The target was the C-terminal domain of beta-galactosidase from Paenibacillus macerans.

Target sequence: ALDAALPAGVTAQLRTDGEHDYVFVQNFSGQAARVELDGRGYTDAESGEALPGPLLELPVHGIAILKRKAQA

Starting nanobody (VHH) binder, numbered sequentially along the chain: QVQLQESGGGVVGPGGSLRLACAFSGRISSLDYMAWFRQTPGEERDFVAAIRLKNNEPSYGDFVEGRFTITRDNAKNTVNLQMNFLKPEDTADYYCAAYEFDNGRPRRSYWGQGTQVTVSS

Structure prediction before any mutation:
Amino acid sequence: ALDAALPAGVTAQLRTDGEHDYVFVQNFSGQAARVELDGRGYTDAESGEALPGPLLELPVHGIAILKRKAQA
Amino acid sequence: QVQLQESGGGVVGPGGSLRLACAFSGRISSLDYMAWFRQTPGEERDFVAAIRLKNNEPSYGDFVEGRFTITRDNAKNTVNLQMNFLKPEDTADYYCAAYEFDNGRPRRSYWGQGTQVTVSS
Repeated sequence: ALDAALPAGVTAQLRTDGEHDYVFVQNFSGQAARVELDGRGYTDAESGEALPGPLLELPVHGIAILKRKAQA
Repeated sequence: QVQLQESGGGVVGPGGSLRLACAFSGRISSLDYMAWFRQTPGEERDFVAAIRLKNNEPSYGDFVEGRFTITRDNAKNTVNLQMNFLKPEDTADYYCAAYEFDNGRPRRSYWGQGTQVTVSS
């Protein structure tokens, strides 16, 4: 899913439709987590906002769905 | 509201340098990040660089490969993008963006009108 090392208790699952990748990031740890994404461009699928960098912060039990261009 | 004004675009030869600037004003105390994106016609915007306003921590898209540097001038409310070793594939409209975050995620963004960078042989 992601090539970066994830913090303990954080998972990332990848789904793709061939045009875009969707990365589901879930924080199962008992604390807030900082997740460093790779340097690809990501959009927050819930809000539609392009992320201003590879850093994602998740609260306790937080979930994010990230969208990126699929690589050819 | 937040206003953004880009400047510094232009035409350069391969290997050249340009320095883009983005002045931001208005209700800027709630901003958490400033960023640069670029776009060519028919393509989605690509992430170029961002700076976290809290601590001036920079980040860069993979294609930058150490060639660009984002910095902030706190006194002038300006964010700069120094672009070195420019290549034809860097040709694009470059947009400045400002972000308000909520719970570690973007809640609201503001965008400039863009400044064109053209790298031609």

All structures and binding outcomes reported here were computed, not measured.

## Step 1: Y33→N

With Y33→N in place, predicted binding fell relative to the starting design, which served as the reference. In the binder's CDR1, Y33 had rested against target P52, a common pairing of an aromatic ring with proline. The smaller, polar asparagine may have covered it less well, but the variant could not be placed reliably on the target. The reference was kept.

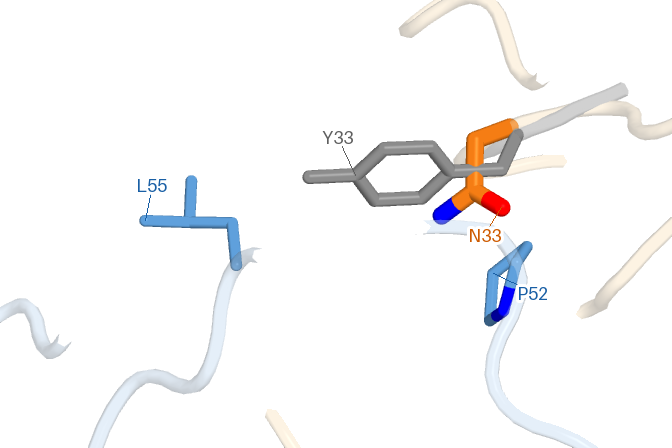
Y33→N overlaid on the reference pose near target P52 and L55, with the old side chain gray, the new one orange and target residues blue. These views use one predicted model apiece and draw its polar contacts as dashes; the description keeps to bonds found in a majority of the models.

## Step 2: S109→L

Following S109→L, the binder was predicted to bind less tightly, and the mutation was dropped. S109 in CDR3 had formed a hydrogen bond with target E49. No dependable complex emerged, but leucine lacks a hydroxyl and would presumably have left that carboxylate beside a nonpolar group.

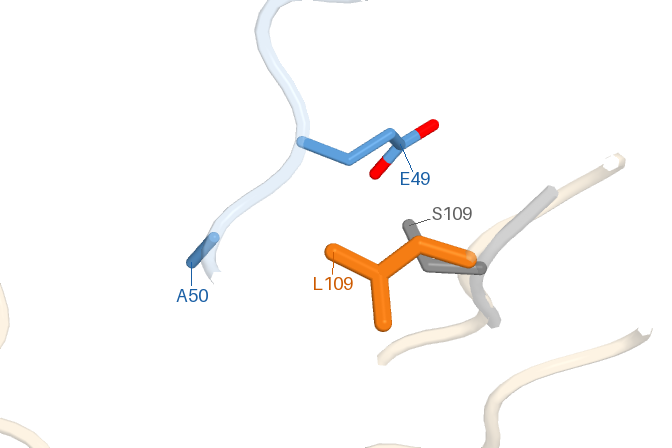
S109→L overlaid on the reference pose near target E49 and A50.

## Step 3: S59→Q + R105→M

The predicted change in binding for S59→Q + R105→M was a decrease. S59 in CDR2 had touched target P54. R105 in CDR3 had formed salt bridges with target D44 and E46, hydrogen-bonded to the I63 backbone and contacted A64. Neutral methionine could not preserve that charge pairing, but the binding mode was uncertain and the two effects were not separated. Neither mutation was kept.

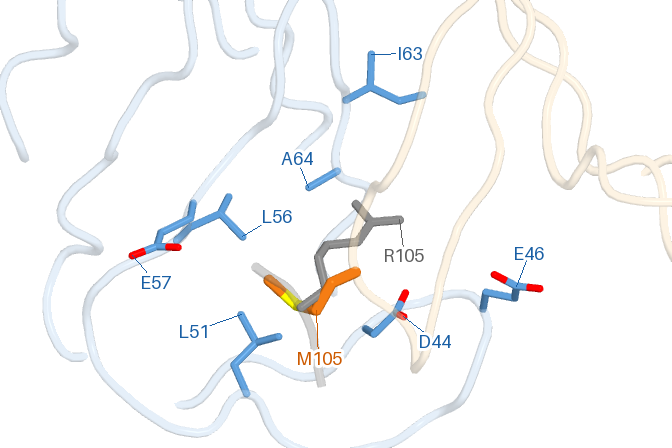
R105→M with target D44, E46, L51, L56, E57, I63 and A64.

## Step 4: F101→M

F101→M, within the binder's CDR3, strongly favored predicted binding. Both side chains lay against target P52, and a salt bridge between binder E43 and target K69 was lost, so the contacts did not explain the gain. Flexible methionine may have fitted around the proline more easily than a rigid ring. This variant became the reference.

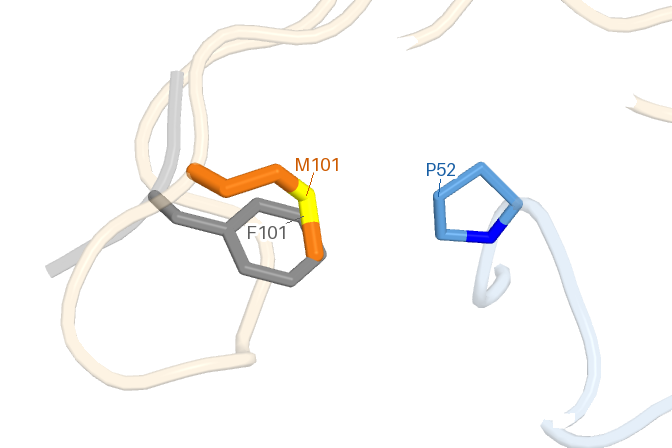
F101→M with target P52.

## Step 5: Y33→L

With Y33→L in place, predicted binding fell sharply, and the reference stood. Leucine kept nonpolar character at the CDR1 position facing target P52, yet the model found no convincing arrangement of the complex. Hydrophobicity alone was apparently not enough to replace the tyrosine.

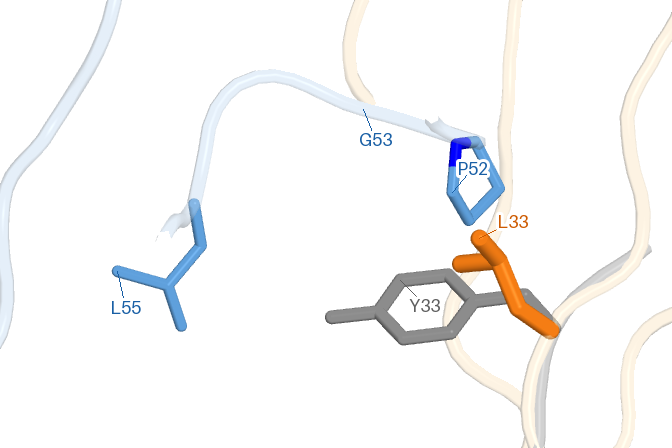
Y33→L overlaid on the reference pose near target P52, G53 and L55.

## Step 6: Y33→I

Following Y33→I, the binder was expected to bind far less tightly. Isoleucine branches closer to the backbone than leucine does, but it too left the binding mode unresolved. Neither branched shape seemed able to reproduce the tyrosine's contact with target P52, and Y33 was retained.

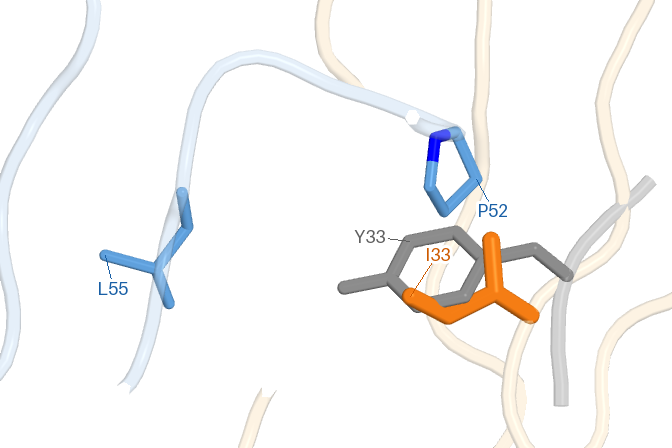
Y33→I with target P52 and L55.

## Step 7: Y99→E

For Y99→E, the computed change in binding was a large decrease. Y99 in CDR3 had lain against target A50 and P52 and hydrogen-bonded to the A50 backbone. The variant had no reliable placement and was discarded. Glutamate probably suited the site poorly because it replaced a ring with a negative charge beside nonpolar residues, not far from target E49.

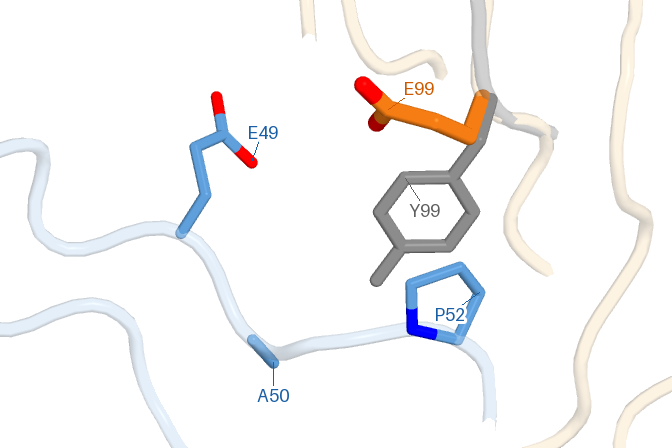
Y99→E overlaid on the reference pose near target E49, A50 and P52.

## Step 8: R105→S + P106→L

R105→S + P106→L, both in CDR3, strongly disfavored predicted binding and were not kept. In the current reference, R105 had paired with target D44 and leaned on L56 and A64, while P106 had contacted target E49 and L51. Serine lacks arginine's charge and reach, and leucine adds bulk and backbone freedom. Either could have accounted for the poorly defined complex.

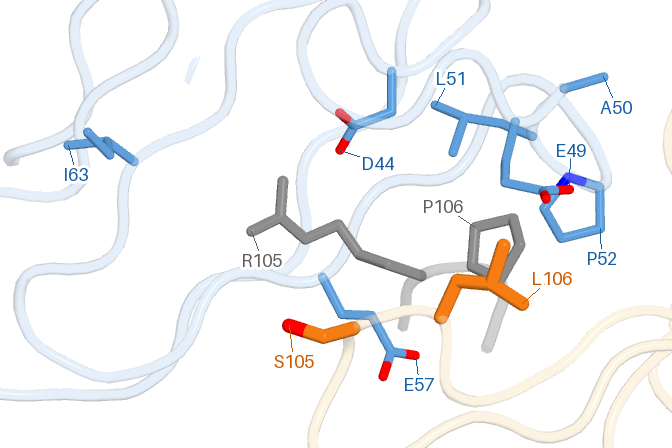
R105→S + P106→L with target D44, E49, A50, L51, P52, E57 and I63.

## Step 9: Y99→D

With Y99→D in place, predicted binding dropped steeply, leaving the reference unchanged. As with glutamate, no trustworthy complex was obtained. That acids of both lengths fared so poorly suggested that the surface at target A50 and P52 needed nonpolar cover and tolerated a carboxylate badly.

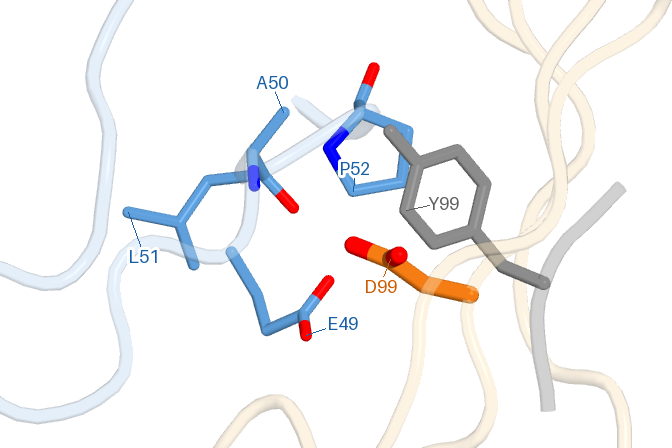
Y99→D with target E49, A50, L51 and P52.

## Step 10: Y33→M + M101→F

Following Y33→M + M101→F, the binder was predicted to bind much less tightly. Both positions had touched target P52, and the pair effectively exchanged the places of a methionine and an aromatic ring. The variant lacked a credible binding mode and was set aside. Because it undid the favorable mutation of step 4, the loss could not be assigned to M33.

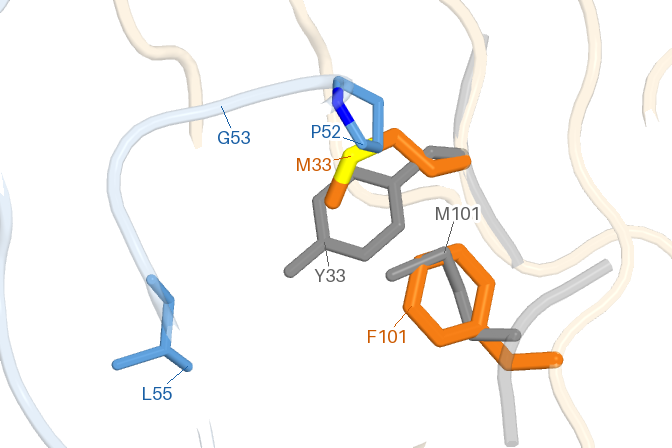
Y33→M + M101→F overlaid on the reference pose near target P52, G53 and L55.

## Step 11: A50→V + S59→N

The modelled change in binding for A50→V + S59→N was a large decrease. In the binder's CDR2, A50 had touched target P52 and S59 had touched target P54. Both replacements were larger and may have crowded this short target loop, although the uncertain placement and the pairing left the cause open. Both were dropped.

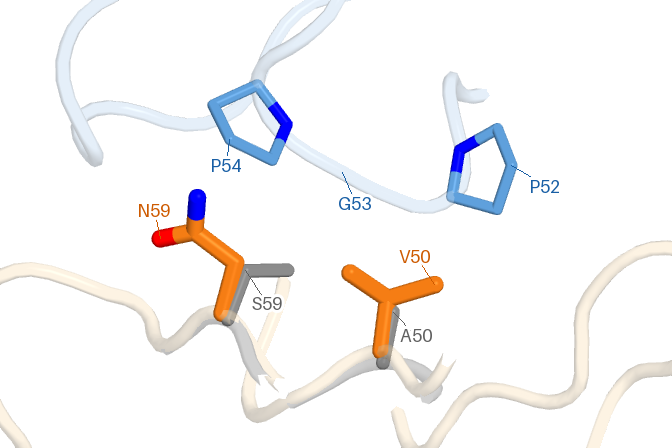
A50→V + S59→N overlaid on the reference pose near target P52, G53 and P54.

## Step 12: R52→D

R52→D, within CDR2, weighed heavily against predicted binding and was rejected. Binder R52 had sat close to the like charge of target R34, so an acid might have seemed complementary, yet the variant could not be positioned with confidence. That contact did not explain the loss. R52 had paired with target E57 in the starting design, and aspartate may have been repelled by that acid.

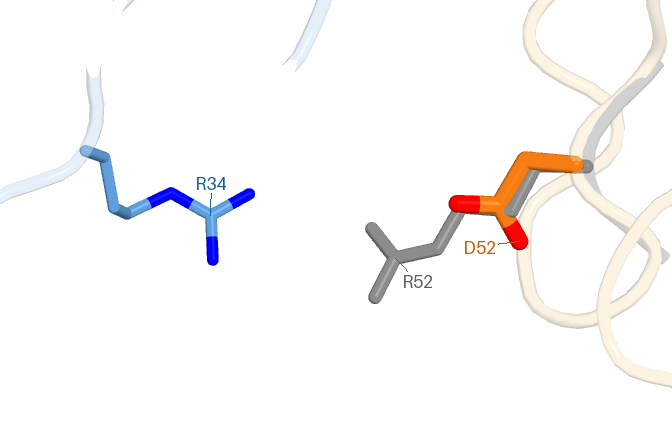
R52→D overlaid on the reference pose near target R34.

## Step 13: G104→N

With G104→N in place, predicted binding declined. G104 in CDR3 had only grazed target L55, L56 and E57, whereas asparagine pressed against target E57 and hydrogen-bonded to it. The added contact thus did not account for the result. The loop may have depended on glycine's small size or backbone freedom, and G104 was retained.

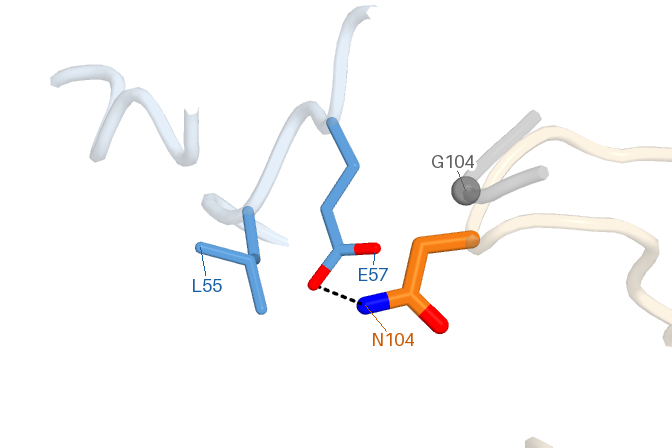
G104→N with target L55 and E57.

## Step 14: R105→K

Following R105→K, the binder was expected to bind about as tightly as the reference, which was kept. Arginine had formed a salt bridge with target D44 and touched L56 and A64. Lysine gave up those contacts and paired with target E46. Alongside steps 3 and 8, this suggested that a positive charge near the acidic loop mattered more than its exact partner.

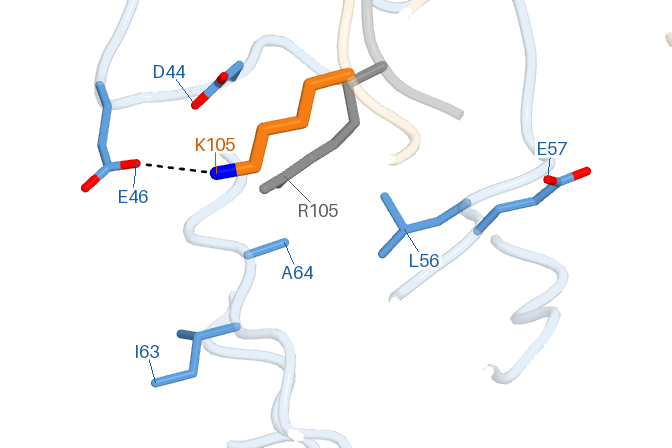
R105→K with target D44, E46, L56, E57, I63 and A64.

## Step 15: P106→V

For P106→V, the predicted change in binding was an increase. Proline had contacted target E49 and L51, and valine kept only the E49 contact, while binder N103 newly settled against target P59. Removing proline's backbone constraint may have let CDR3 adjust around a similarly compact side chain. This variant became the reference.

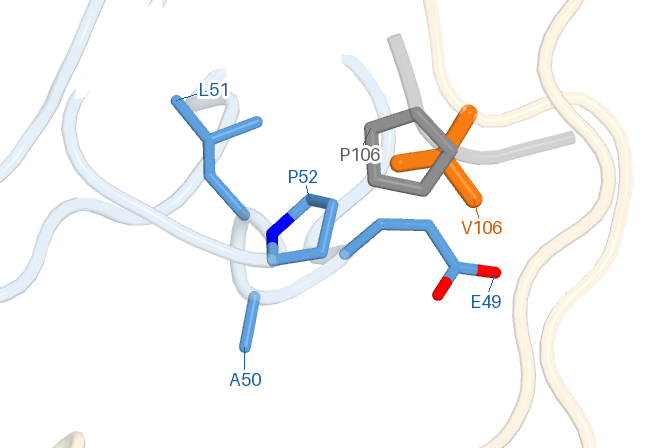
P106→V with target E49, A50, L51 and P52.

## Step 16: Y33→L

Y33→L, now in the binder carrying V106, strongly disfavored predicted binding. Tyrosine had still rested on target P52, and the leucine variant again had no well-defined position on the target. The change in CDR3 had evidently not made leucine acceptable in CDR1, and the reference stood.

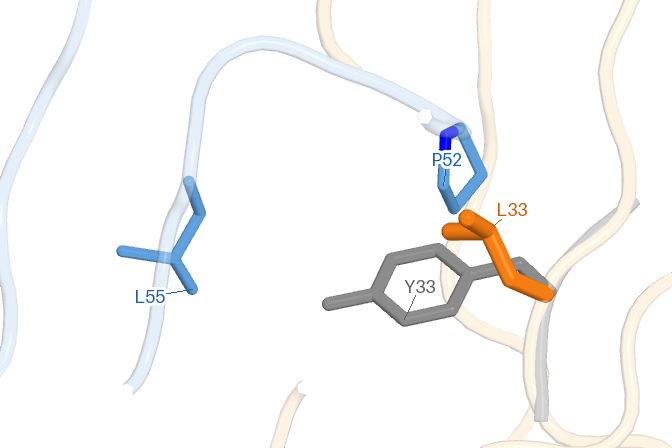
Y33→L overlaid on the reference pose near target P52 and L55.

## Step 17: N56→D + Y99→F

With N56→D + Y99→F in place, predicted binding stayed roughly level, and neither mutation was adopted. Position 56 in CDR2 had no persistent target contact before or after. F99 still lay against target P52 but lost tyrosine's hydrogen bond and side-chain contact with target A50, which binder W111 now touched. Given the results with acids at position 99, the ring appeared more important than the hydroxyl, though Y99→F was not tested alone.

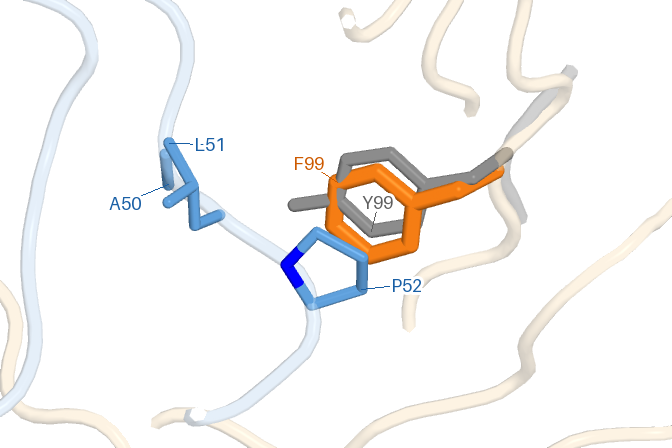
Y99→F with target A50, L51 and P52.

## Step 18: S109→E

Following S109→E, the binder was predicted to bind far less tightly, and the mutation was discarded. Serine's hydrogen bond to target E49 would have given way to two facing carboxylates, a likely source of repulsion, although the complex was too uncertain to show it. Together with step 2, this pointed to a preference for a small hydrogen-bond donor.

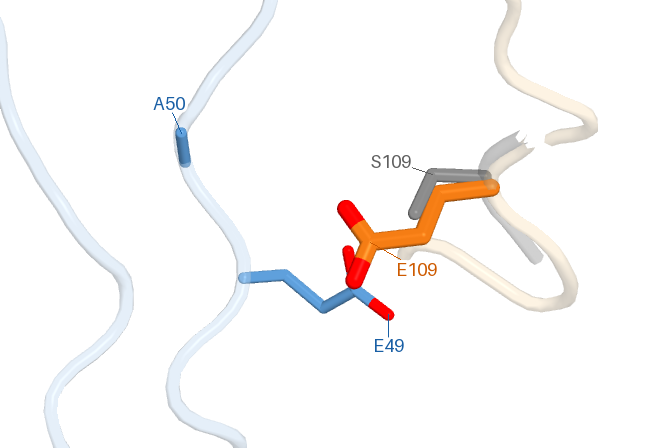
S109→E overlaid on the reference pose near target E49 and A50.

## Step 19: Y33→N + S59→Q

The computed change in binding for Y33→N + S59→Q was an increase, and the variant became the reference. N33 maintained the contact with target P52. Whereas S59 had touched only target P54, the longer Q59 lay along G53, P54 and L55 and hydrogen-bonded to the L55 backbone. Binder A35 also gained contact with target P52, and binder W111 with target A50.

Both mutations had appeared in variants with weaker predicted binding, Y33→N alone in step 1 and S59→Q with R105→M in step 3. Neither was isolated in this background, so the gain belonged to the pair. It may have depended on their combination or on the M101 and V106 already present.

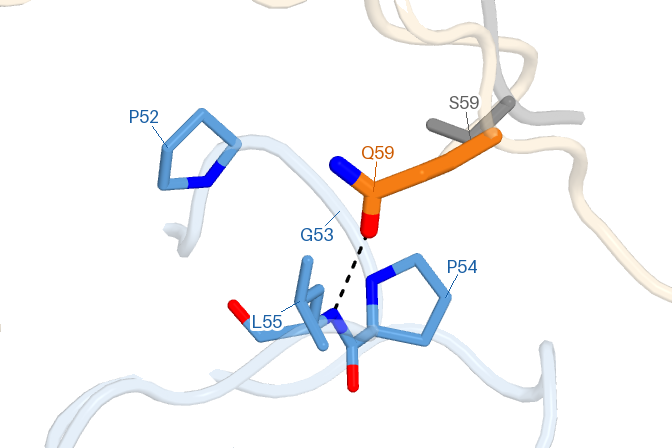
S59→Q with target P52, G53, P54 and L55.

## Final design

The best design carried Y33→N + S59→Q + F101→M + P106→V. It was predicted to bind far better than the starting design, with moderate confidence in the modelled interface.

Final sequence: QVQLQESGGGVVGPGGSLRLACAFSGRISSLDNMAWFRQTPGEERDFVAAIRLKNNEPQYGDFVEGRFTITRDNAKNTVNLQMNFLKPEDTADYYCAAYEMDNGRVRRSYWGQGTQVTVSS

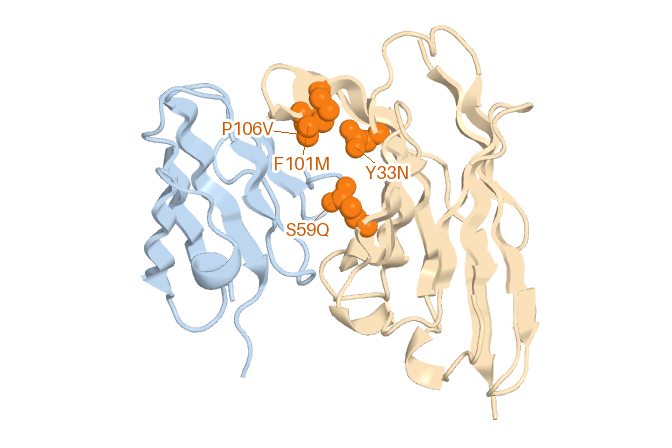
The final complex, with the target pale blue, the binder pale orange and side chains that differ from the start as orange spheres.

## What the predictions favored

The interface centered on the target's E49 to L55 stretch, with P52 surrounded by binder positions 33, 35, 50, 99 and 101. The predictions favored methionine over phenylalanine at 101 and an aromatic ring at 99. Position 33 depended on context: tyrosine was preferred to leucine or isoleucine, and asparagine was favored only alongside Q59, M101 and V106. In that combination, glutamine at 59 reached the target's L55 backbone.

Around this center, the target's acids called for a positive charge at binder 105, arginine or lysine, facing D44 and E46, and a small donor such as serine at 109 facing E49. Arginine at 52 near target E57, glycine at 104 and valine at 106 were also preferred. Further contacts persisted but went untested, including binder F37 with target A50, binder E44 with target H20 and K69, binder F47 with target P54, binder E57 with target R34, and binder D62 with target G39.

The predictions argued against acids at binder positions 52, 99 and 109, leucine or isoleucine at 33, leucine at 109 and asparagine at 104. Neutral residues at 105 and the enlarged pair V50 and N59 were also disfavored, though these were seen only in double mutants.